# Shaping a nanobody against a ParE-like toxin

The target is a bacterial ParE-like toxin domain-containing protein.

Target sequence: MTSDTTREFRRRLAALSPDVRAYARRAYARWMRDPWHPSLQFKTIHQTLPIYSVRIGLHWRAIGVKRDDMIVWFWIGSHKHYDQKVEQLRRTQ

Starting nanobody, numbered sequentially along its chain: QVQLVETGGGLVQPGGSLRLSCTASGFPIGFFTMTWYRQAPGKQRELVAVIYGDDGSTNYTDSVRGRFTISRDNTKNMVYLQMNSLKPEDTAVYYCNVESFGSWGQGTQVTVSS

Co-folded model of the target and the binder:
Amino acid sequence: MTSDTTREFRRRLAALSPDVRAYARRAYARWMRDPWHPSLQFKTIHQTLPIYSVRIGLHWRAIGVKRDDMIVWFWIGSHKHYDQKVEQLRRTQ
Amino acid sequence: QVQLVETGGGLVQPGGSLRLSCTASGFPIGFFTMTWYRQAPGKQRELVAVIYGDDGSTNYTDSVRGRFTISRDNTKNMVYLQMNSLKPEDTAVYYCNVESFGSWGQGTQVTVSS
């Protein structure tokens, strides 16, 4: 399984602290070796669209959409904002 | 599978209006930059309007500014282009595009003739 990022994801990531960017790099490295590693909590979050989330450190999450054998990461943020984004995503039909 | 399907094109007189729709599937449009392009015969495809995925802000090429409006309905997963005060120069095939995937629809023909 491969991955890519959107412009929107890269802009959000660049606005985060250096510590969070380091957490994201470590999570990505682990995801590349084993996407299903339990610490990543890599899982679907939408009933019909192939949208996944992954844990980044203790307090952060990223969200991606799967197309073919690729995840395209389009959002990253704190767990507090993540709950709001998941609710928003689930209203998309 | 990422799919984009454009509808709403047609024949209209100068000064008229049309509303184009783009139905998207396979991804949640509200998080992605969506664009309308157009291509007139013998010309290169040109940007018309963009709606940005992060804040929903919009931008337009100068020739359509004030006449065209891009919008979206994230619940229906649709992007729209409202075209007012149409001119013969707006005659083209109009395409919806999602920047991140490089995906295009088949286009919808808009013809503005006197």
């Amino acid at each position: 399984m491969t991955s890519d990022t959107t412009r929107e994801f890269r802009r959000r990531l660049a606005a985060l602290s250096p510590d969070v960017r380091a957490y994201a790099r470590r999570a990505y490295a682990r995801w590349m070796r084993d996407p299903w590693h339990p610490s990543l909590q890599f899982k679907t979050i939408h009933q019909t669209l192939p949208i996944y989330s992954v844990r980044i450190g203790l307090h952060w999450r990223a969200i991606g959409v799967k197309r073919d054998d690729m995840i395209v990461w389009f959002w990253i943020g704190s767990h507090k904002h993540y709950d709001q984004k998941v609710e928003q995503l689930r209203r998309t039909q | 599978q990422v799919q984009l399907v454009e509808t709403g094109g047609g024949l209209v007189q100068p000064g008229g209006s049309l509303r184009l729709s783009c139905t998207a599937s396979g991804f949640p449009i509200g998080f992605f930059t969506m664009t309308w392009y157009r291509q007139a015969p013998g010309k290169q495809r040109e940007l018309v309007a963009v709606i940005y995925g992060d804040d929903g802000s919009t931008n337009y090429t100068d020739s359509v500014r004030g006449r065209f409006t891009i919008s979206r309905d994230n619940t229906k997963n649709m992007v729209y282009l409202q075209m007012n005060s149409l001119k013969p120069e707006d005659t083209a095939v109009y395409y919806c595009n999602v920047e991140s995937f490089g995906s295009w629809g088949q286009g919808t023909q808009v013809t503005v003739s006197s």

All structures and outcomes here are computed predictions, and no binding was measured.

## CDR1 and its neighboring loops

Round 1 makes F32L+D54A. In the binder, CDR1 Phe32 rests on target Thr6 and Phe74, and CDR2 Asp54 forms a salt bridge with target Arg11. The predicted effect on binding is strongly unfavorable. No reliable complex emerges, and the loss of the ring cannot be separated from that of the charge. The starting sequence remains the working design.

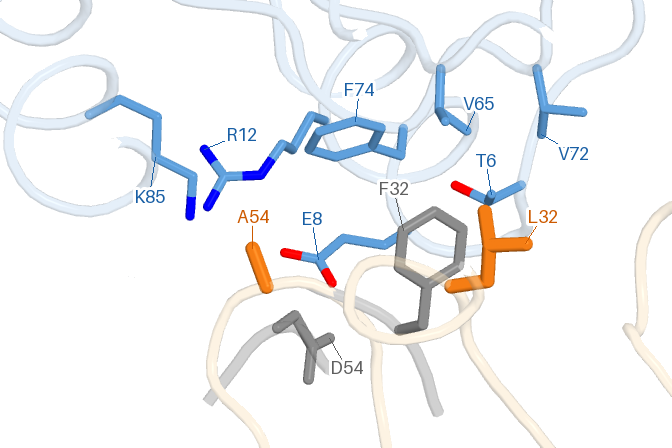
F32L+D54A near target Thr6, Glu8 and Phe74, with old side chains gray, new ones orange and target residues blue. Dashes in these pictures mark polar contacts in a single prediction; some don't hold up in repeat predictions, and the text doesn't count them.

Round 2 makes F27L+F32I, changing binder Phe32 along with Phe27, which grazes target Leu49 and Val65. The nanobody is expected to bind less tightly. Leu27 and Pro28 gain contact with target Val65, but Ile32 keeps only target Phe74, and a framework hydrogen bond disappears. Reduced reach at position 32 may contribute.

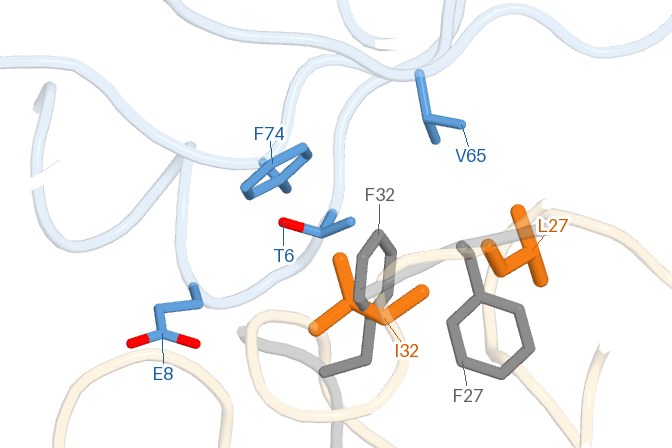
F27L+F32I with target Thr6, Val65 and Phe74.

Round 3 makes G26L in CDR1, where glycine skims target Leu49, Pro50 and Val65. The variant is modelled to associate about as readily as the working design, which is retained. Leucine makes the same marginal contacts, apparently adding little buried surface.

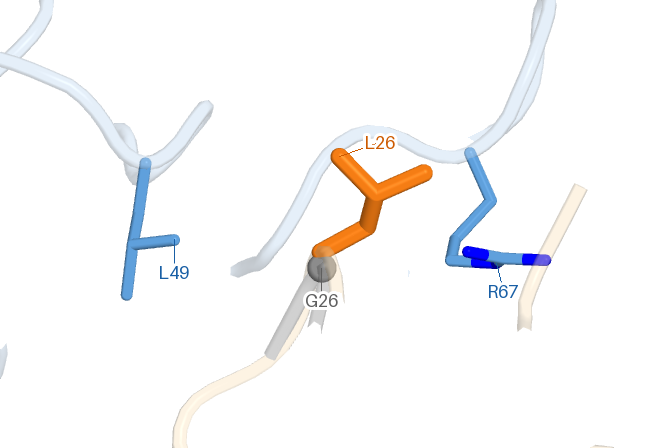
G26L with target Leu49 and Arg67.

Round 4 makes P28W in CDR1, where proline sits against target Ile51, Phe74 and Leu89. The computed effect on binding is strongly unfavorable. The nanobody cannot be placed reliably, perhaps because this hydrophobic patch has no room for a bulky indole.

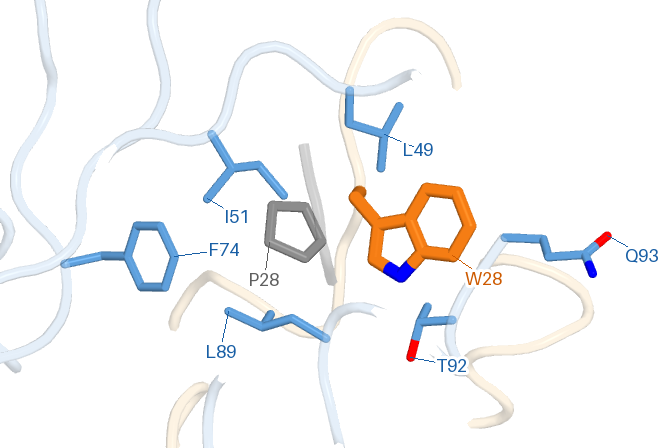
P28W with target Ile51, Phe74 and Leu89.

Round 5 makes Y52H in CDR2, where tyrosine brushes target Arg7. The nanobody is expected to bind about as tightly as before. Histidine is equally peripheral, which probably explains the indifference, and tyrosine stays.

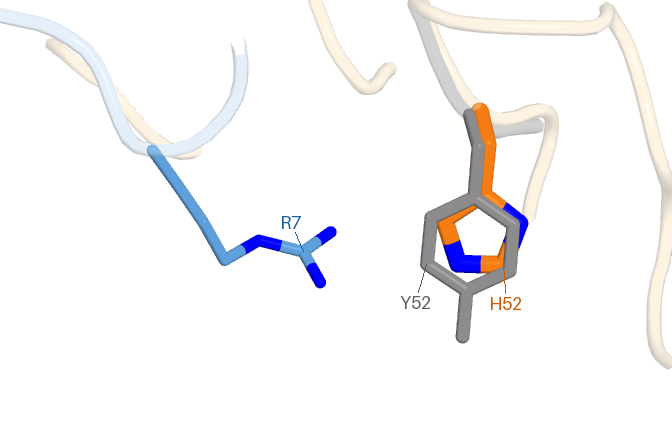
Y52H with target Arg7.

Round 6 makes F101Q in CDR3. The phenylalanine lies against target Val65, Arg67 and Val72, and its backbone hydrogen-bonds to that arginine. The variant is predicted to associate far less readily. Glutamine only grazes target Arg67, and binder Thr33 loses its hydrogen bonds to target Glu8. A polar amide seems a poor partner for the valines.

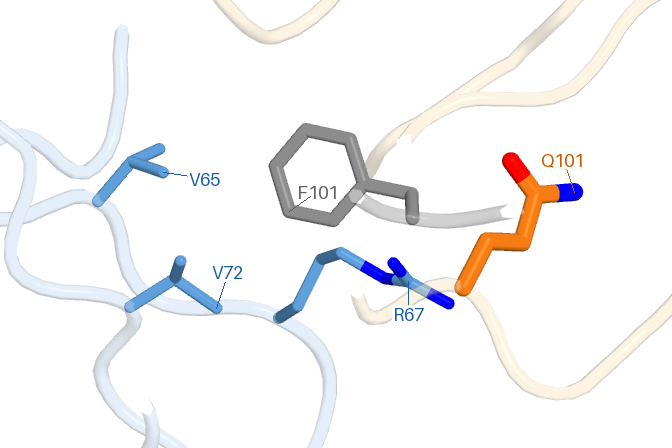
F101Q with target Val65, Arg67 and Val72.

Round 7 makes F32Y, adding a hydroxyl to the ring that meets target Thr6 and Phe74. The predicted effect on binding is strongly unfavorable. There is no dependable structure to inspect, but the hydroxyl may lack space or a hydrogen-bonding partner.

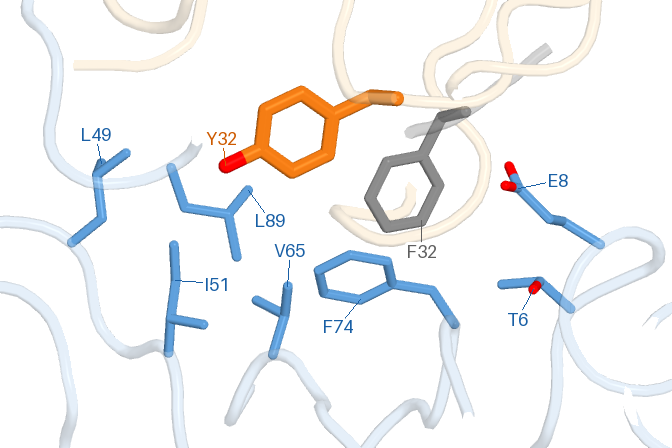
F32Y with target Thr6, Val65 and Phe74.

Round 8 makes F27Y+F31Y in CDR1. Binder Phe27 is peripheral, whereas Phe31 contacts target Phe74, Trp75, Lys85, Gln88 and Leu89. Weaker binding is expected. Tyr27 engages target Val65 and Arg67, but Tyr31 loses target Trp75 and Gln88, and binder Thr33 releases target Glu8. The losses plausibly outweigh the gains, though neither substitution is tested alone.

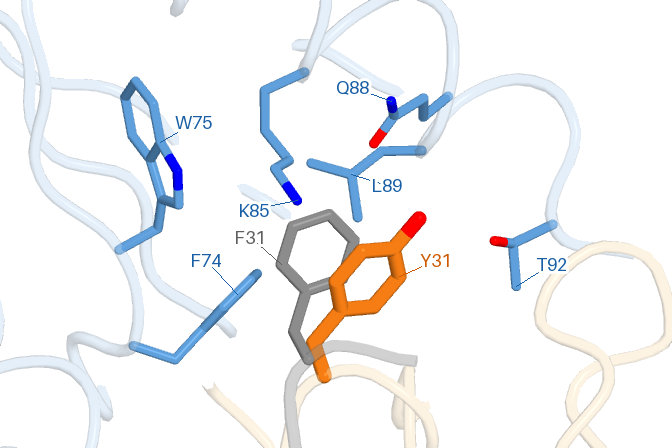
F31Y with target Phe74, Trp75, Lys85, Gln88 and Leu89.

Round 9 makes P28Y, again replacing the proline against target Ile51, Phe74 and Leu89. The variant is modelled to associate less readily. The binder shifts, and Tyr28 instead touches and hydrogen-bonds to target Arg91. Like tryptophan, tyrosine may be too large for the original site. The working design is still the starting sequence.

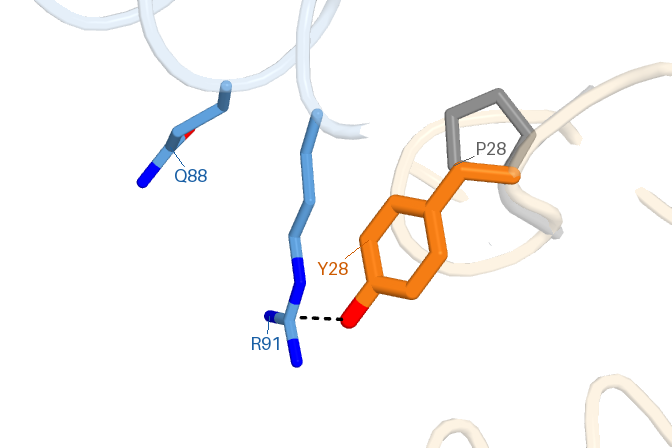
P28Y with target Gln88 and Arg91, the old binder overlaid on the new pose.

## CDR3 and the surface around target Arg7

Round 10 makes T33E+S100P. CDR1 Thr33 hydrogen-bonds to target Glu8, and CDR3 Ser100 touches target Thr6. The predicted effect on binding is favorable, and both substitutions enter the working design. In a shifted pose, Glu33 forms a salt bridge with target Arg7 and hydrogen-bonds to the target backbone at Arg7 and Glu8, despite the latter's like charge. Pro100 covers target Val65, Val72 and Phe74, with a backbone hydrogen bond to Arg67, while binder Pro28 leaves its hydrophobic patch. Charge pairing, nonpolar packing or both could explain the gain.

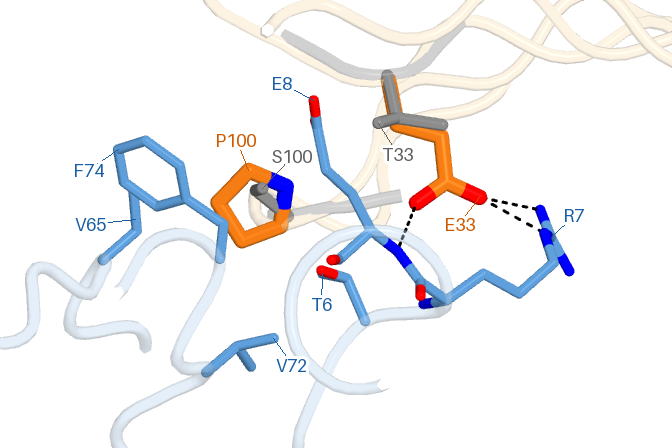
T33E+S100P with target Arg7, Glu8, Val65, Val72 and Phe74, the old binder overlaid on the new pose.

Round 11 makes D54N+F101K. Binder Asp54 now contacts target Glu8 and pairs with Arg11 and Arg12, while binder Phe101 rests on target Leu49 and Val65. The nanobody is expected to bind less tightly. The pose moves, Asn54 lacks the salt bridges, and Lys101 reaches target Asp4 and Met70. Its new salt bridge apparently cannot repay the combined losses.

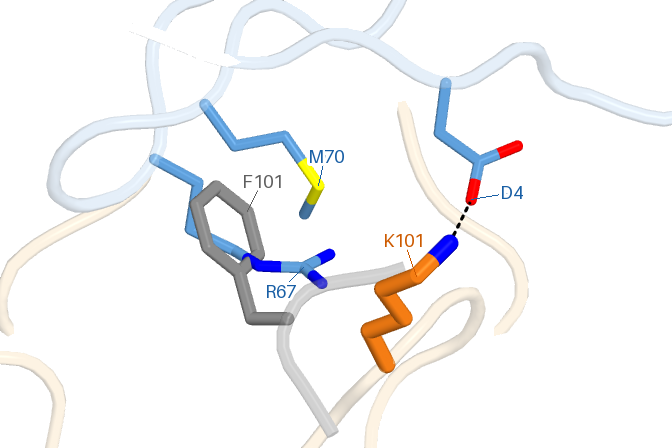
F101K with target Asp4, Arg67 and Met70, the old binder overlaid on the new pose.

Round 12 makes P100L, replacing the proline on target Val65, Val72 and Phe74. The variant is predicted to associate far less readily. Leucine touches the same residues but loses the backbone hydrogen bond to target Arg67, and binder Glu33 loses its salt bridge. Proline's rigid shape probably matters beyond its hydrophobicity.

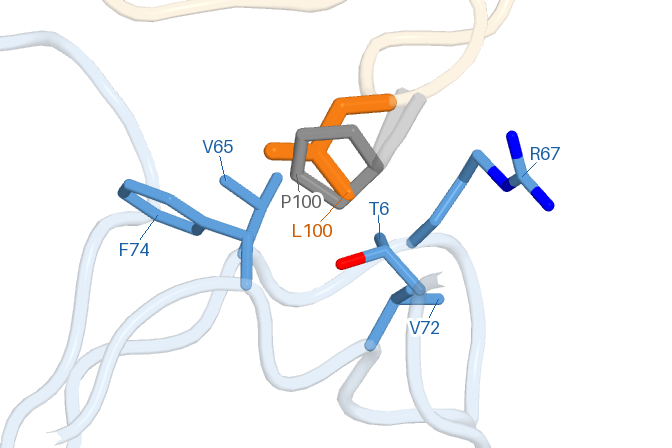
P100L with target Val65, Arg67, Val72 and Phe74.

Round 13 makes V50W in CDR2, where valine scarcely reaches target Arg7. The computed effect on binding is favorable, and the substitution is kept. Trp50 lies against that arginine, and its broad ring likely closes a gap and may offer a cation–π interaction.

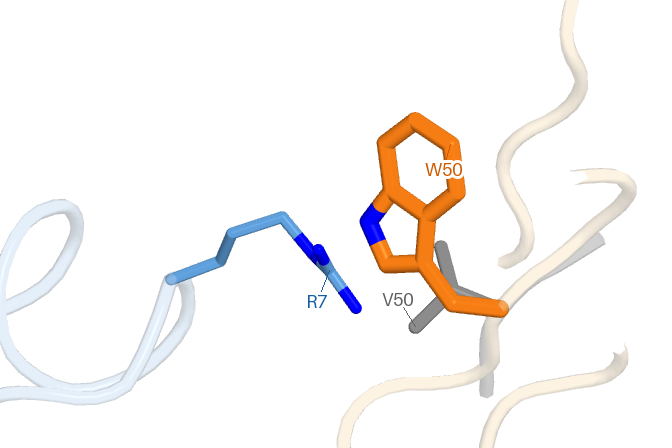
V50W with target Arg7.

Round 14 makes F101L, replacing the ring on target Leu49 and Val65. The nanobody is expected to bind about as tightly as the working design, which keeps phenylalanine. Leucine still contacts target Val65, suggesting that nonpolar character matters more here than aromaticity.

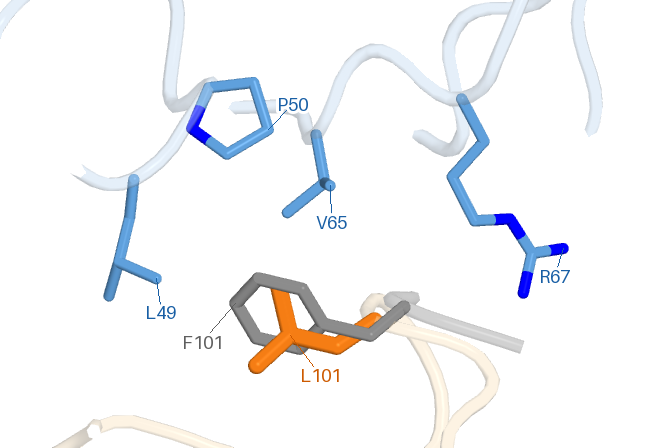
F101L with target Leu49, Val65 and Arg67.

Round 15 makes T35V in CDR1, where threonine hydrogen-bonds to target Arg7. The variant is modelled to associate about as readily. Valine has a similar shape but loses the hydrogen bond, which therefore seems dispensable. Threonine stays.

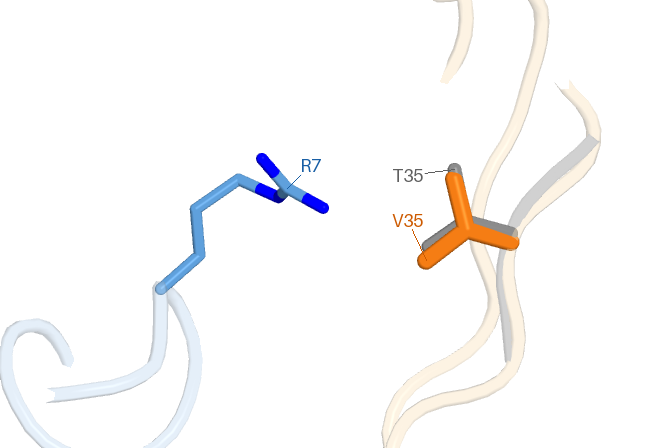
T35V with target Arg7.

## CDR1 and CDR2 along the target helices

Round 16 makes P28L, at a proline that now rests on target Thr92. The predicted effect on binding is roughly neutral, and proline stays. Leucine merely brushes target Arg91, suggesting that this position has moved to the roomier rim.

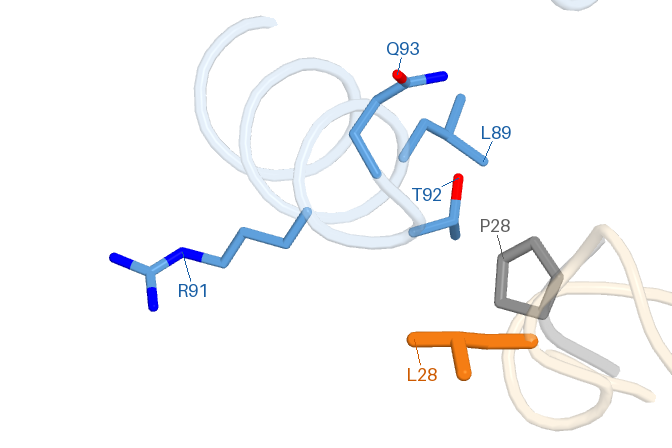
P28L with target Arg91 and Thr92.

Round 17 makes G53A in CDR2, where the glycine backbone hydrogen-bonds to target Glu8. Tighter binding is expected, and alanine joins the working design. That bond persists. Binder Glu33 gains packing against target Glu8 but loses its bond to the Arg7 backbone, and the bond to target Arg67 passes from binder Phe101 to Pro100. These exchanges do not clearly explain the gain, though alanine may steady the loop.

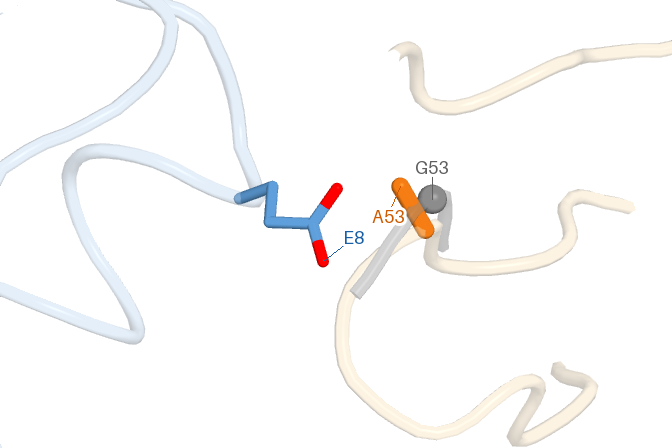
G53A with target Glu8.

Round 18 makes P28E, again replacing the proline on target Thr92. The variant is predicted to associate less readily. Glutamate hardly reaches that threonine, binder Phe31 loses target Lys85, and binder Pro100 loses its hydrogen bond. Since leucine is tolerated, charge may matter more than the missing proline.

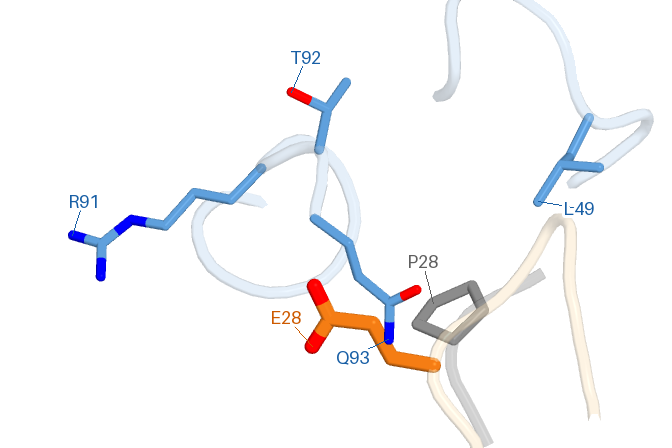
P28E with target Arg91 and Thr92.

Round 19 makes E33D+D54F. Binder Glu33 and Asp54 form salt bridges with target Arg7 and Arg12 respectively, and both contact target Glu8. The computed effect on binding is strongly unfavorable. Asp33 only grazes target Glu8, and Phe54 only grazes target Arg12. Shortening one acid and removing the other plausibly breaks the polar network, but their shares are unknown.

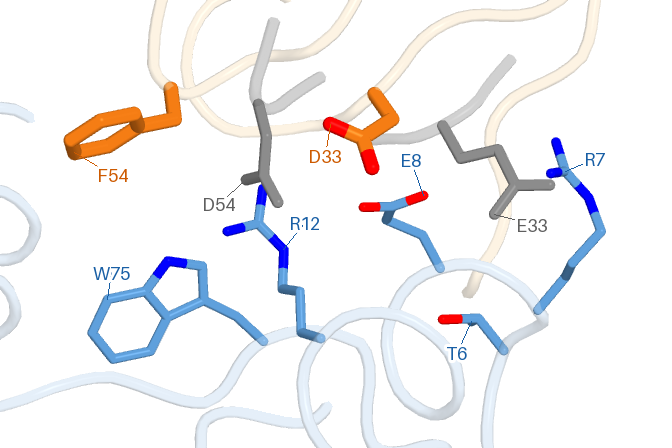
E33D+D54F with target Arg7, Glu8 and Arg12.

## The whole interface

The best design carries T33E+V50W+G53A+S100P and is predicted to bind far better than the start, with a confidently modelled interface.

Final sequence: QVQLVETGGGLVQPGGSLRLSCTASGFPIGFFEMTWYRQAPGKQRELVAWIYADDGSTNYTDSVRGRFTISRDNTKNMVYLQMNSLKPEDTAVYYCNVEPFGSWGQGTQVTVSS

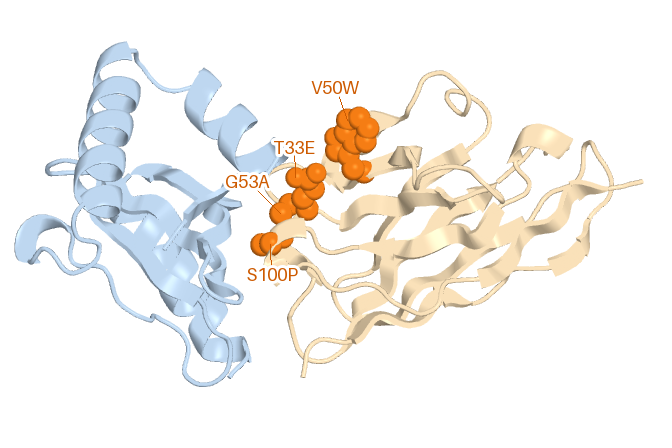
The final complex, with the target pale blue, the binder pale orange and side chains changed from the start as orange spheres.

The predictions favor a binder that covers the target's hydrophobic surface with closely fitting nonpolar side chains. Binder Phe31 meets the target helix around Leu89, binder Phe32 meets target Phe74, and a rigid Pro100 sits on the target's strands. Position 101 accepts phenylalanine or leucine.

At the target's arginine-rich helix, the predictions favor acids supported by aromatic rings. Binder Glu33 and Trp50 engage target Arg7, binder Tyr52 and Asp55 engage target Arg11, and binder Asp54 pairs with target Arg12. Alanine is preferred to glycine at 53.

They disfavor large aromatics at binder position 28 in the starting pose and glutamate there in the later one, as well as tyrosine at 32, leucine at 100, polar residues at 101, and combinations that remove the salt bridges to the target's arginines.